Tuning an antibody Fv against an acidic patch on nucleoside 2-deoxyribosyltransferase

The site on this nucleoside 2-deoxyribosyltransferase from leotiomyceta posed a problem of mixed chemistry. Its loops and helices were rich in carboxylates, which are costly to bury without a partner, yet arginines, prolines and aromatic rings lay among them. Everything said here about binding, structures and outcomes alike, came from computational prediction and was not measured.

Target: MAQTKSQVIYAPSEDAPRGVKSVFLAGTTNKVDPSDWRETLSTSLSGLPVTIYNPYRPDWDSSWREDIDFPPYREQVEWELDKQDKADIVVIYFHPATQAPVSLLELGICARVPGKVIVVCPEGYWKRGNVQIVCKKYEVEMVDNVDALRDAIMKRLPVRS

Starting Fv: VH: QVKLVQSGAEVKKPGASVKVSCKASGYTFTEHIIAWVRQAPGQGLEWIGEIKPSTGKTNYAQKFQGRATMTADTSTSTVYMELSSLRSEDTAVYYCARRDRKTYAFDVWGQGTTVTVSS VL: DIQMTQSPSSLSASVGDRVTITCQASQDIRDYLNWYQQKPGKAPKLLIYYAKNLQSGVPSRFSGSGSGTDYTFTISSLQPEDIATYYCQQFYSLPMTFGGGTKVEIK

In silico complex, binder last:
């Protein structure tokens, strides 16, 4: 039975999703920002029956190898890919202070699935034009900020009786 | 109490296959990888490979690639390891071990299954 | 594959002695190394993870140290129940590999 509150599943948890829809929070953050867009969005969705996949790991070691034969890295990437495949909605936020090469790759993988992706790509992102053109071609919804992102997600939830 | 319980000893002829089971209890089966490690008589420990129960994804040491097959049954919390084309040098005790998702260490081990390959 | 060279292969010591076992990796493994104890006829048991962290329930006489390619396992005061074979194991790179083991006996 679906929950009446949101559920947040952090990497690397394999908890079963309980929401009527699921949302994966892809994209990038910048440590100098006063707030994390994932946390802001998650809070704004807290009263909705959604499952949120958040790739954040507090135990992530920035010195870890990024190689296929290193278990912590491989397992994190595989978790992210698996949950992106299973999620109903993939959100990709392109923080303008980041190059976000993995987020560009994820856009390419997910954009071919109609209705799956919602993009936030603020002014200043170094490849914004390319992102805009890709989204236009594949009819990917682009929104301006986290409030609009919440609204776009709400429109995709089933109607209550 | 976290436990891994393995199937009983096997005696096989060269060229046959063996399938060893490892039943987990006392924890959420899908949250931890299960590895297989063997030990030939009087010898050290050798990692064969591992399986992620939630997805069935496997990794094998190159030496066992093509001969070892690991599967997981989440409904019974059981992992299986099948080794084909057995040779006398496959005679060993075969262990399953849980790899802790936080430390990446083998924190829980099965009791071992003796596999003897002889003509 | 990363080769783990463990020494000595065996040793005998008296109760109360300090015992030291070394493990050398064929390349830098950045502390991604564990130590296990295996008593005769039993499965291995985790003692130390991440080179120097004591597993829950393991006596404080066991410790690990080292870095890079060179790692050390120490029993500060050997006890009769410590008769076992000890193995290092790296998880820096797949396939995971173990040292050859060190058999510890009481004189």

Numbering runs sequentially along each chain, without an antibody scheme. Binder residues are marked VH or VL, and unmarked residues belong to the target. Each candidate was made from, and compared with, the best design up to that point, called the parent.

1. VH K57→R + VL Y92→K. In CDR-H2, VH K57 formed a salt bridge with E78 while sitting near the like charge of R74. In CDR-L3, VL Y92 lay against R65 and made a backbone hydrogen bond to it. The candidate was expected to be a weaker binder than the parent. It could not be placed reliably on the target, so its contacts were unknown. A lysine beside R65 plausibly replaced aromatic packing with repulsion, though the VH substitution may have contributed.

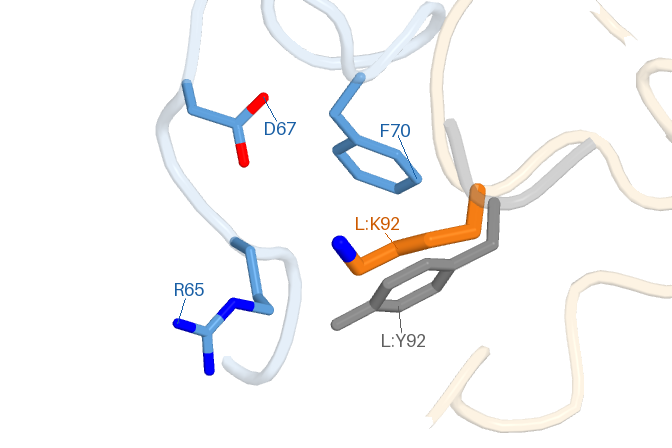
VL Y92→K near target R65, D67 and F70, with the old side chain in gray, the new one in orange and target residues in blue. The close-ups each come from a single predicted structure, whose polar contacts are dashed; the text goes by what most predictions agree on, which may be fewer bonds.

2. VH T30→P + VL Y32→R. VH T30 in CDR-H1 only grazed E14, whereas VL Y32 in CDR-L1 hydrogen-bonded to W64 and rested on F70. A much weaker binder was predicted, and the parent stayed. No dependable binding geometry emerged. Arginine may have been too polar for that aromatic patch, or proline may have distorted CDR-H1.

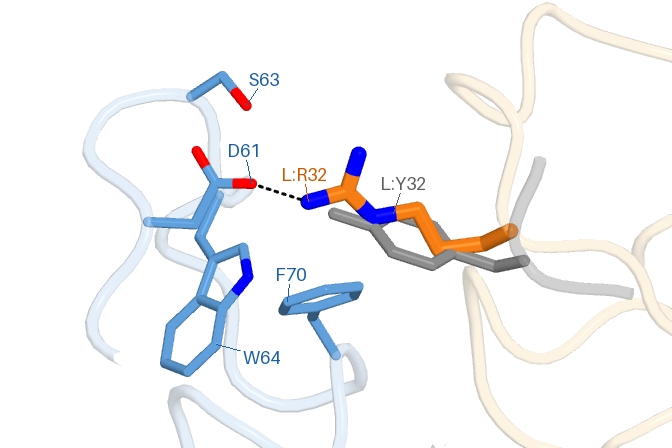
VL Y32→R with target D61, S63, W64 and F70.

3. VH Y104→F + VL Y92→R. VH Y104 in CDR-H3 covered P71 and P72 and hydrogen-bonded to R57, while VL Y92 leaned on R65. This pair was expected to bind far more weakly. The modelled complex was too uncertain to read. Phenylalanine kept the ring and dropped the hydroxyl, a modest change beside putting a cation next to R65, but their effects could not be separated.

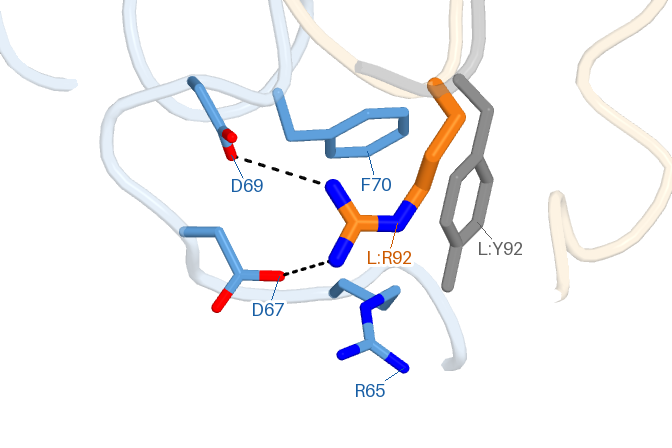
VL Y92→R beside target R65, D67, D69 and F70.

4. VH E50→V + VH Y104→F. VH E50 in CDR-H2 sat close to the like charge of E75, and VH Y104 touched R57 and both prolines. The prediction was for a much weaker binder, with no trustworthy placement on the target. Removing an apparent repulsion was therefore not enough. The glutamate may have helped organize nearby binder side chains, or the tyrosine hydroxyl may have mattered in this parent.

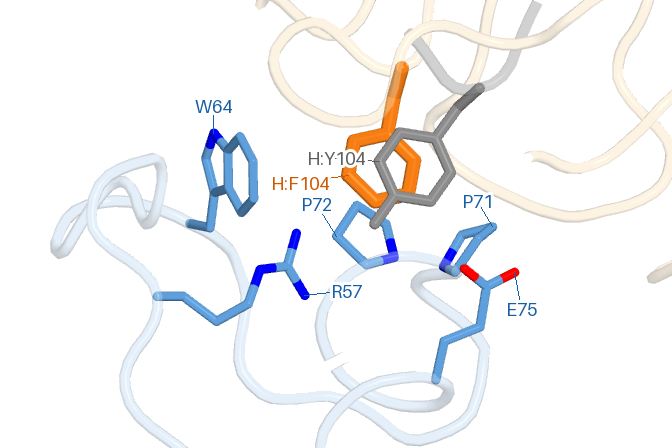
VH Y104→F among target R57, W64, P71, P72 and E75.

5. VH T30→K + VL R30→N + VL F91→M + VL S93→E. VL S93 hydrogen-bonded to D69. The others made only glancing contact: VH T30 with E14, VL R30 with S63 and R65, and VL F91 with F70 and P71. Expected binding fell far below the parent's. The geometry was unresolved, but a glutamate facing D69 was a reasonable suspect, since it would exchange a hydrogen bond for charge repulsion.

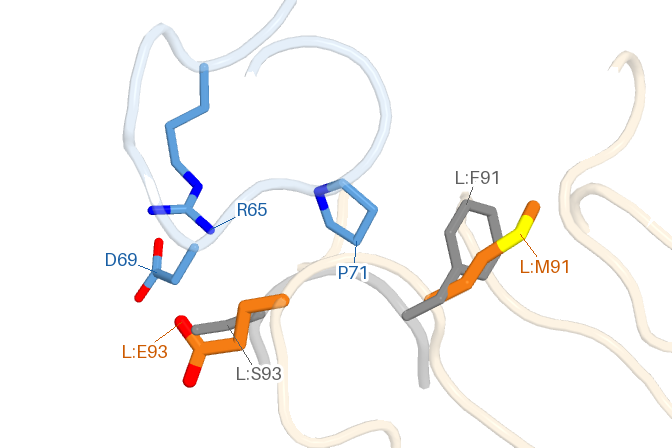
VL S93→E and VL F91→M with target R65, D69 and P71.

6. VL F91→Y + VL L94→G. VL F91 brushed F70 and P71. Further along CDR-L3, VL L94 nestled against D69 and P71 and shared a backbone-to-backbone hydrogen bond with D69. The result was expected to be a far weaker binder, and its position on the target remained uncertain. Glycine can still make a backbone bond, but it offers no side chain for packing and probably loosened the loop.

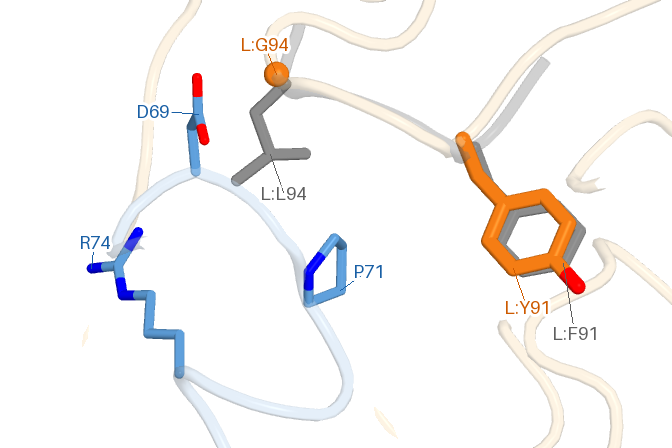
VL L94→G and VL F91→Y near target D69, P71 and R74.

7. VH I33→A + VL L33→I + VL F91→Y + VL Y92→R. VH I33 in CDR-H1 pressed on E75, and VL Y92 on R65. VL F91 made marginal contact, and VL L33 had no consistent target partner. Much weaker binding was predicted, so the starting design remained the parent. With no credible complex to inspect, lost bulk over E75 and a positive charge beside R65 were only possible explanations.

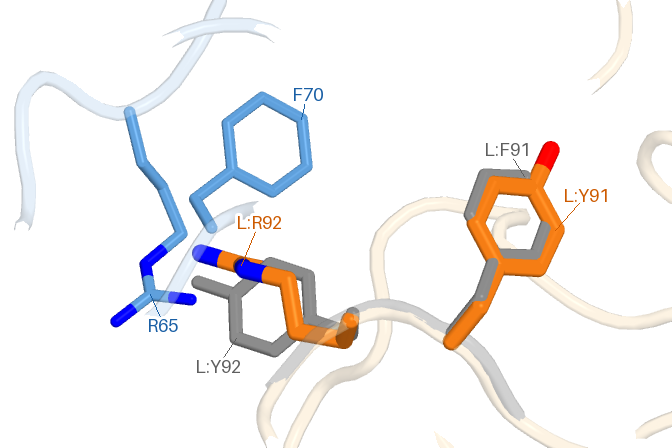
VL Y92→R and VL F91→Y, with the candidate overlaid on the parent's pose beside target R65 and F70.

8. VH E31→Q + VH R101→S. VH E31 in CDR-H1 held its carboxylate near that of D15, and VH R101 in CDR-H3 skimmed S13. This candidate was expected to be a stronger binder and became the parent, carrying both substitutions forward. VH Q31 hydrogen-bonded to D15 and to the backbone of E14, and also lay against E14. VH S101 made no lasting contact. The amide was the likelier source of the gain, because it turned a repelling charge into a donor of similar size, although it was never tested alone.

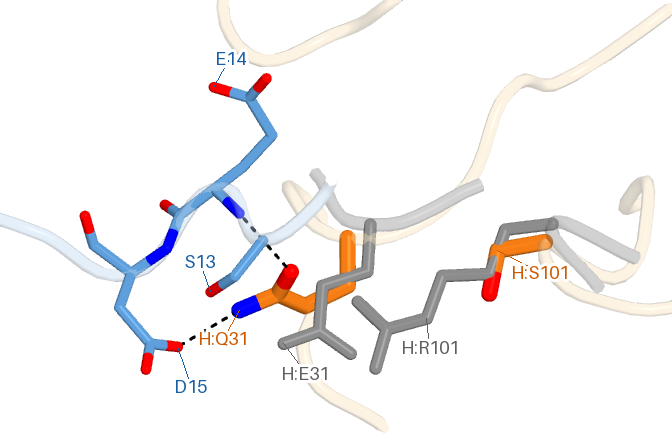
VH E31→Q and VH R101→S with target S13, E14 and D15.

9. VH R99→L + VL Y92→L. VH R99 in CDR-H3 formed a salt bridge with E75, and VL Y92 now touched F70 as well as R65. Against the new parent, a far weaker binder was expected. No reliable arrangement was found. One leucine presumably left E75 without its countercharge, while the other may have been a poor match for a surface suited to a flat ring.

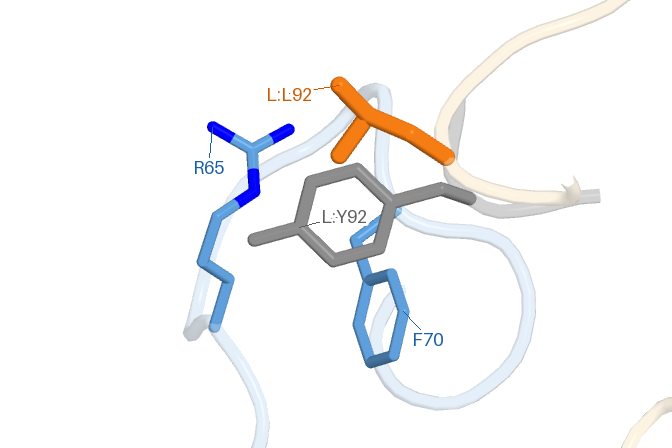
VL Y92→L next to target R65 and F70.

10. VH Y104→I + VL S93→Y. VH Y104 hydrogen-bonded to R57 and sat on P72, and VL S93 hydrogen-bonded to D69. Predicted binding weakened sharply, and the new contacts could not be assigned. Branched isoleucine may have covered proline less well than an aromatic face did, and tyrosine may have been too large for the serine's place.

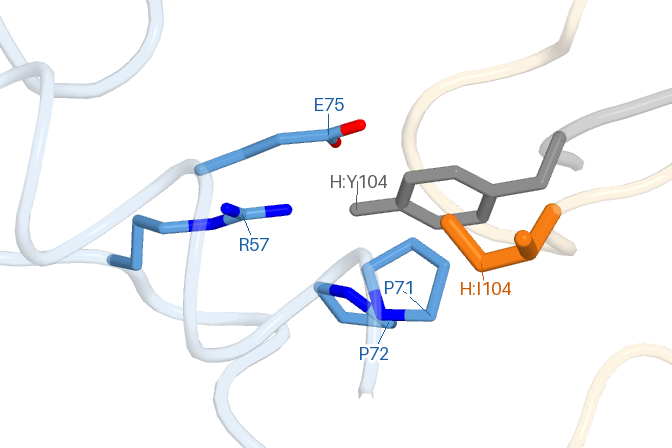
VH Y104→I with target R57, P71, P72 and E75.

11. VH I33→Y + VH K57→I. In this parent VH I33 scarcely reached E75, while VH K57 still paired with E78 close to R74. The pair gave what was expected to be a stronger binder, and both substitutions were kept. VH Y33 lay against E75 and VH I57 against E78. The lysine's salt bridge was gone, as was a hydrogen bond from VL R30 to the backbone of S63. Fuller coverage of the helix and relief of the repulsion with R74 probably outweighed those losses.

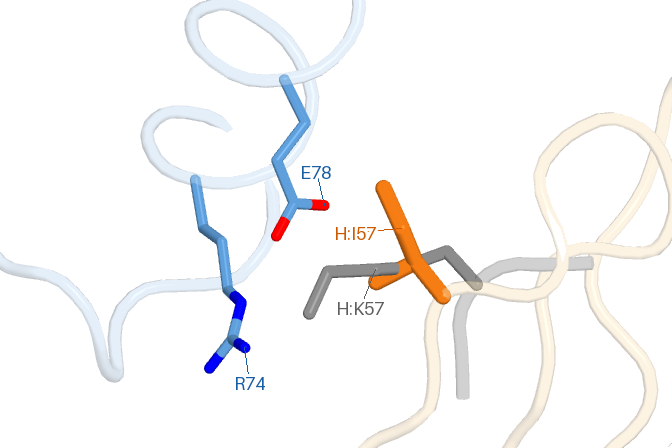
VH K57→I beside target R74 and E78.

12. VH Y104→E + VL F91→Y. VH Y104 spanned P71, P72 and E75 and hydrogen-bonded to R57, while VL F91 lightly touched P71. A weaker binder was expected, and the parent was retained. VH E104 still met P72 but brought negative charge near E75, and the salt bridge from VH R99 to E75 disappeared. VL Y91 stayed peripheral. VH Q31 traded its bond to D15 for one to the P12 backbone and contact with S13, and VL M96 reached P71. The upset charge balance around E75 seemed the likeliest cost.

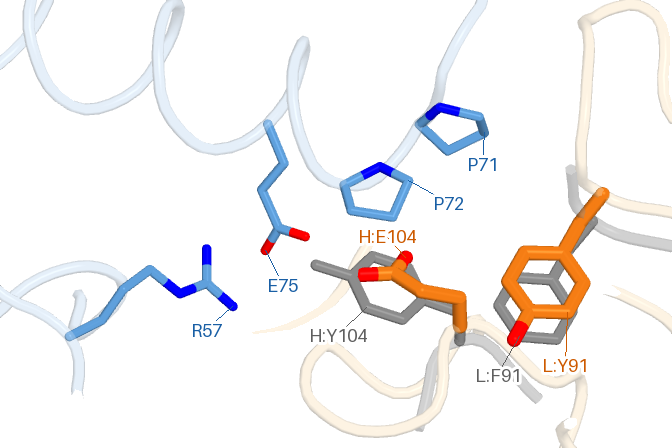
VH Y104→E and VL F91→Y among target R57, P71, P72 and E75.

13. VH Q31→Y + VH T55→W. VH Q31 hydrogen-bonded to D15 and the E14 backbone, and VH T55 in CDR-H2 rested on D82. This candidate was expected to be a much weaker binder. VH Y31 still touched E14 and bonded to D15, and VH W55 covered both L81 and D82. However, the bond to the E14 backbone vanished, and VH S54 lost both its hydrogen bond and its packing with E14. The larger rings may have pushed the binder out of its close fit around that glutamate.

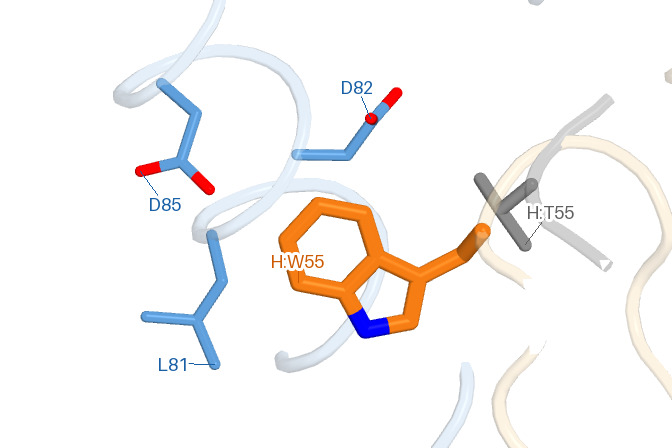
VH T55→W with target L81, D82 and D85.

14. VH N59→R + VL R30→F + VL F91→K + VL S93→M. VH N59 in CDR-H2 hydrogen-bonded to R74, and VL S93 to D69. VL R30 and VL F91 just reached S63 and P71, respectively. Binding was predicted to be far weaker, and the Fv was modelled in a different pose. VH R59 paired with E75 and bonded to the P12 backbone, VL F30 lay on R18, and VL K91 and VL M93 grazed A16 and D15. Losing two polar anchors may have undone the original arrangement, with the new contacts failing to compensate.

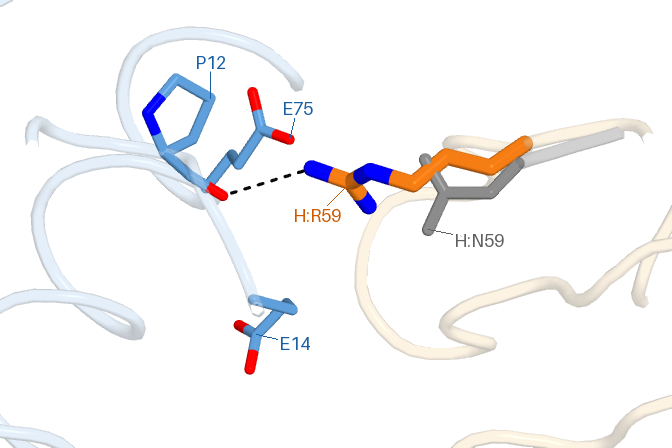
VH N59→R, with the parent overlaid on the new pose near target P12, E14 and E75.

15. VH I57→L + VH S101→R + VL Y32→M + VL K52→D. VH I57 contacted E78, and VL Y32 hydrogen-bonded to W64 and lay on F70. Neither VH S101 nor VL K52, in CDR-L2, had a steady target partner. The combination was expected to be a stronger binder and replaced the parent. VH L57 stayed on E78, the restored VH R101 met P12, VL M32 settled against W64 and F70, and VL D52 made no persistent contact. VH Y104 lost its bond to R57. Flexible methionine may have fitted the aromatic patch well, and arginine added contact, but no single substitution could be credited.

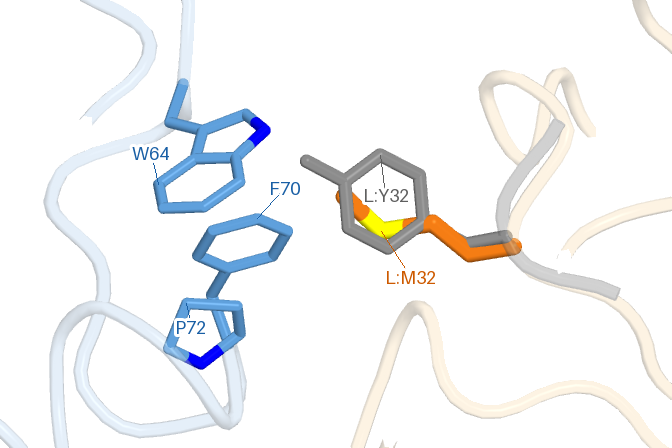
VL Y32→M with target W64, F70 and P72.

Candidate 15 was the best overall. It had a confidently predicted interface and was expected to be a far stronger binder than the start, from which it differed by VH E31→Q + VH I33→Y + VH K57→L + VL Y32→M + VL K52→D.

Final Fv: VH: QVKLVQSGAEVKKPGASVKVSCKASGYTFTQHYIAWVRQAPGQGLEWIGEIKPSTGLTNYAQKFQGRATMTADTSTSTVYMELSSLRSEDTAVYYCARRDRKTYAFDVWGQGTTVTVSS VL: DIQMTQSPSSLSASVGDRVTITCQASQDIRDMLNWYQQKPGKAPKLLIYYADNLQSGVPSRFSGSGSGTDYTFTISSLQPEDIATYYCQQFYSLPMTFGGGTKVEIK

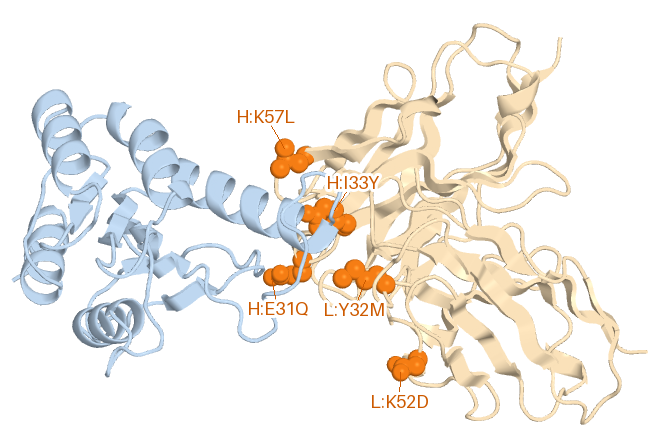
The whole final complex, with the target in pale blue, the binder in pale orange and side chains that differ from the start as orange spheres.

At the acidic E14 and D15 loop, the predictions favored hydrogen-bond donors and a countercharge: glutamine at VH 31, serine at VH 54 and lysine at VH 52. Along the helix, they favored an aromatic ring at VH 33 and arginine at VH 99 for E75, an aliphatic side chain at VH 57 over E78, and asparagine at VH 59 for R74. Around the stretch from W64 to P72, the preferred design used methionine at VL 32, tyrosines at VL 92 and VH 104, a small donor at VL 93 and leucine at VL 94.

The predictions disfavored candidates that placed acids beside D15 or D69, an additional acid near E75, or cations at VL 32 or VL 92. The same went for those that replaced VH Y104 or VL F91, stripped VL 94 to glycine, or put large rings at both VH 31 and VH 55. Because substitutions always came in groups, each positional preference remained an inference.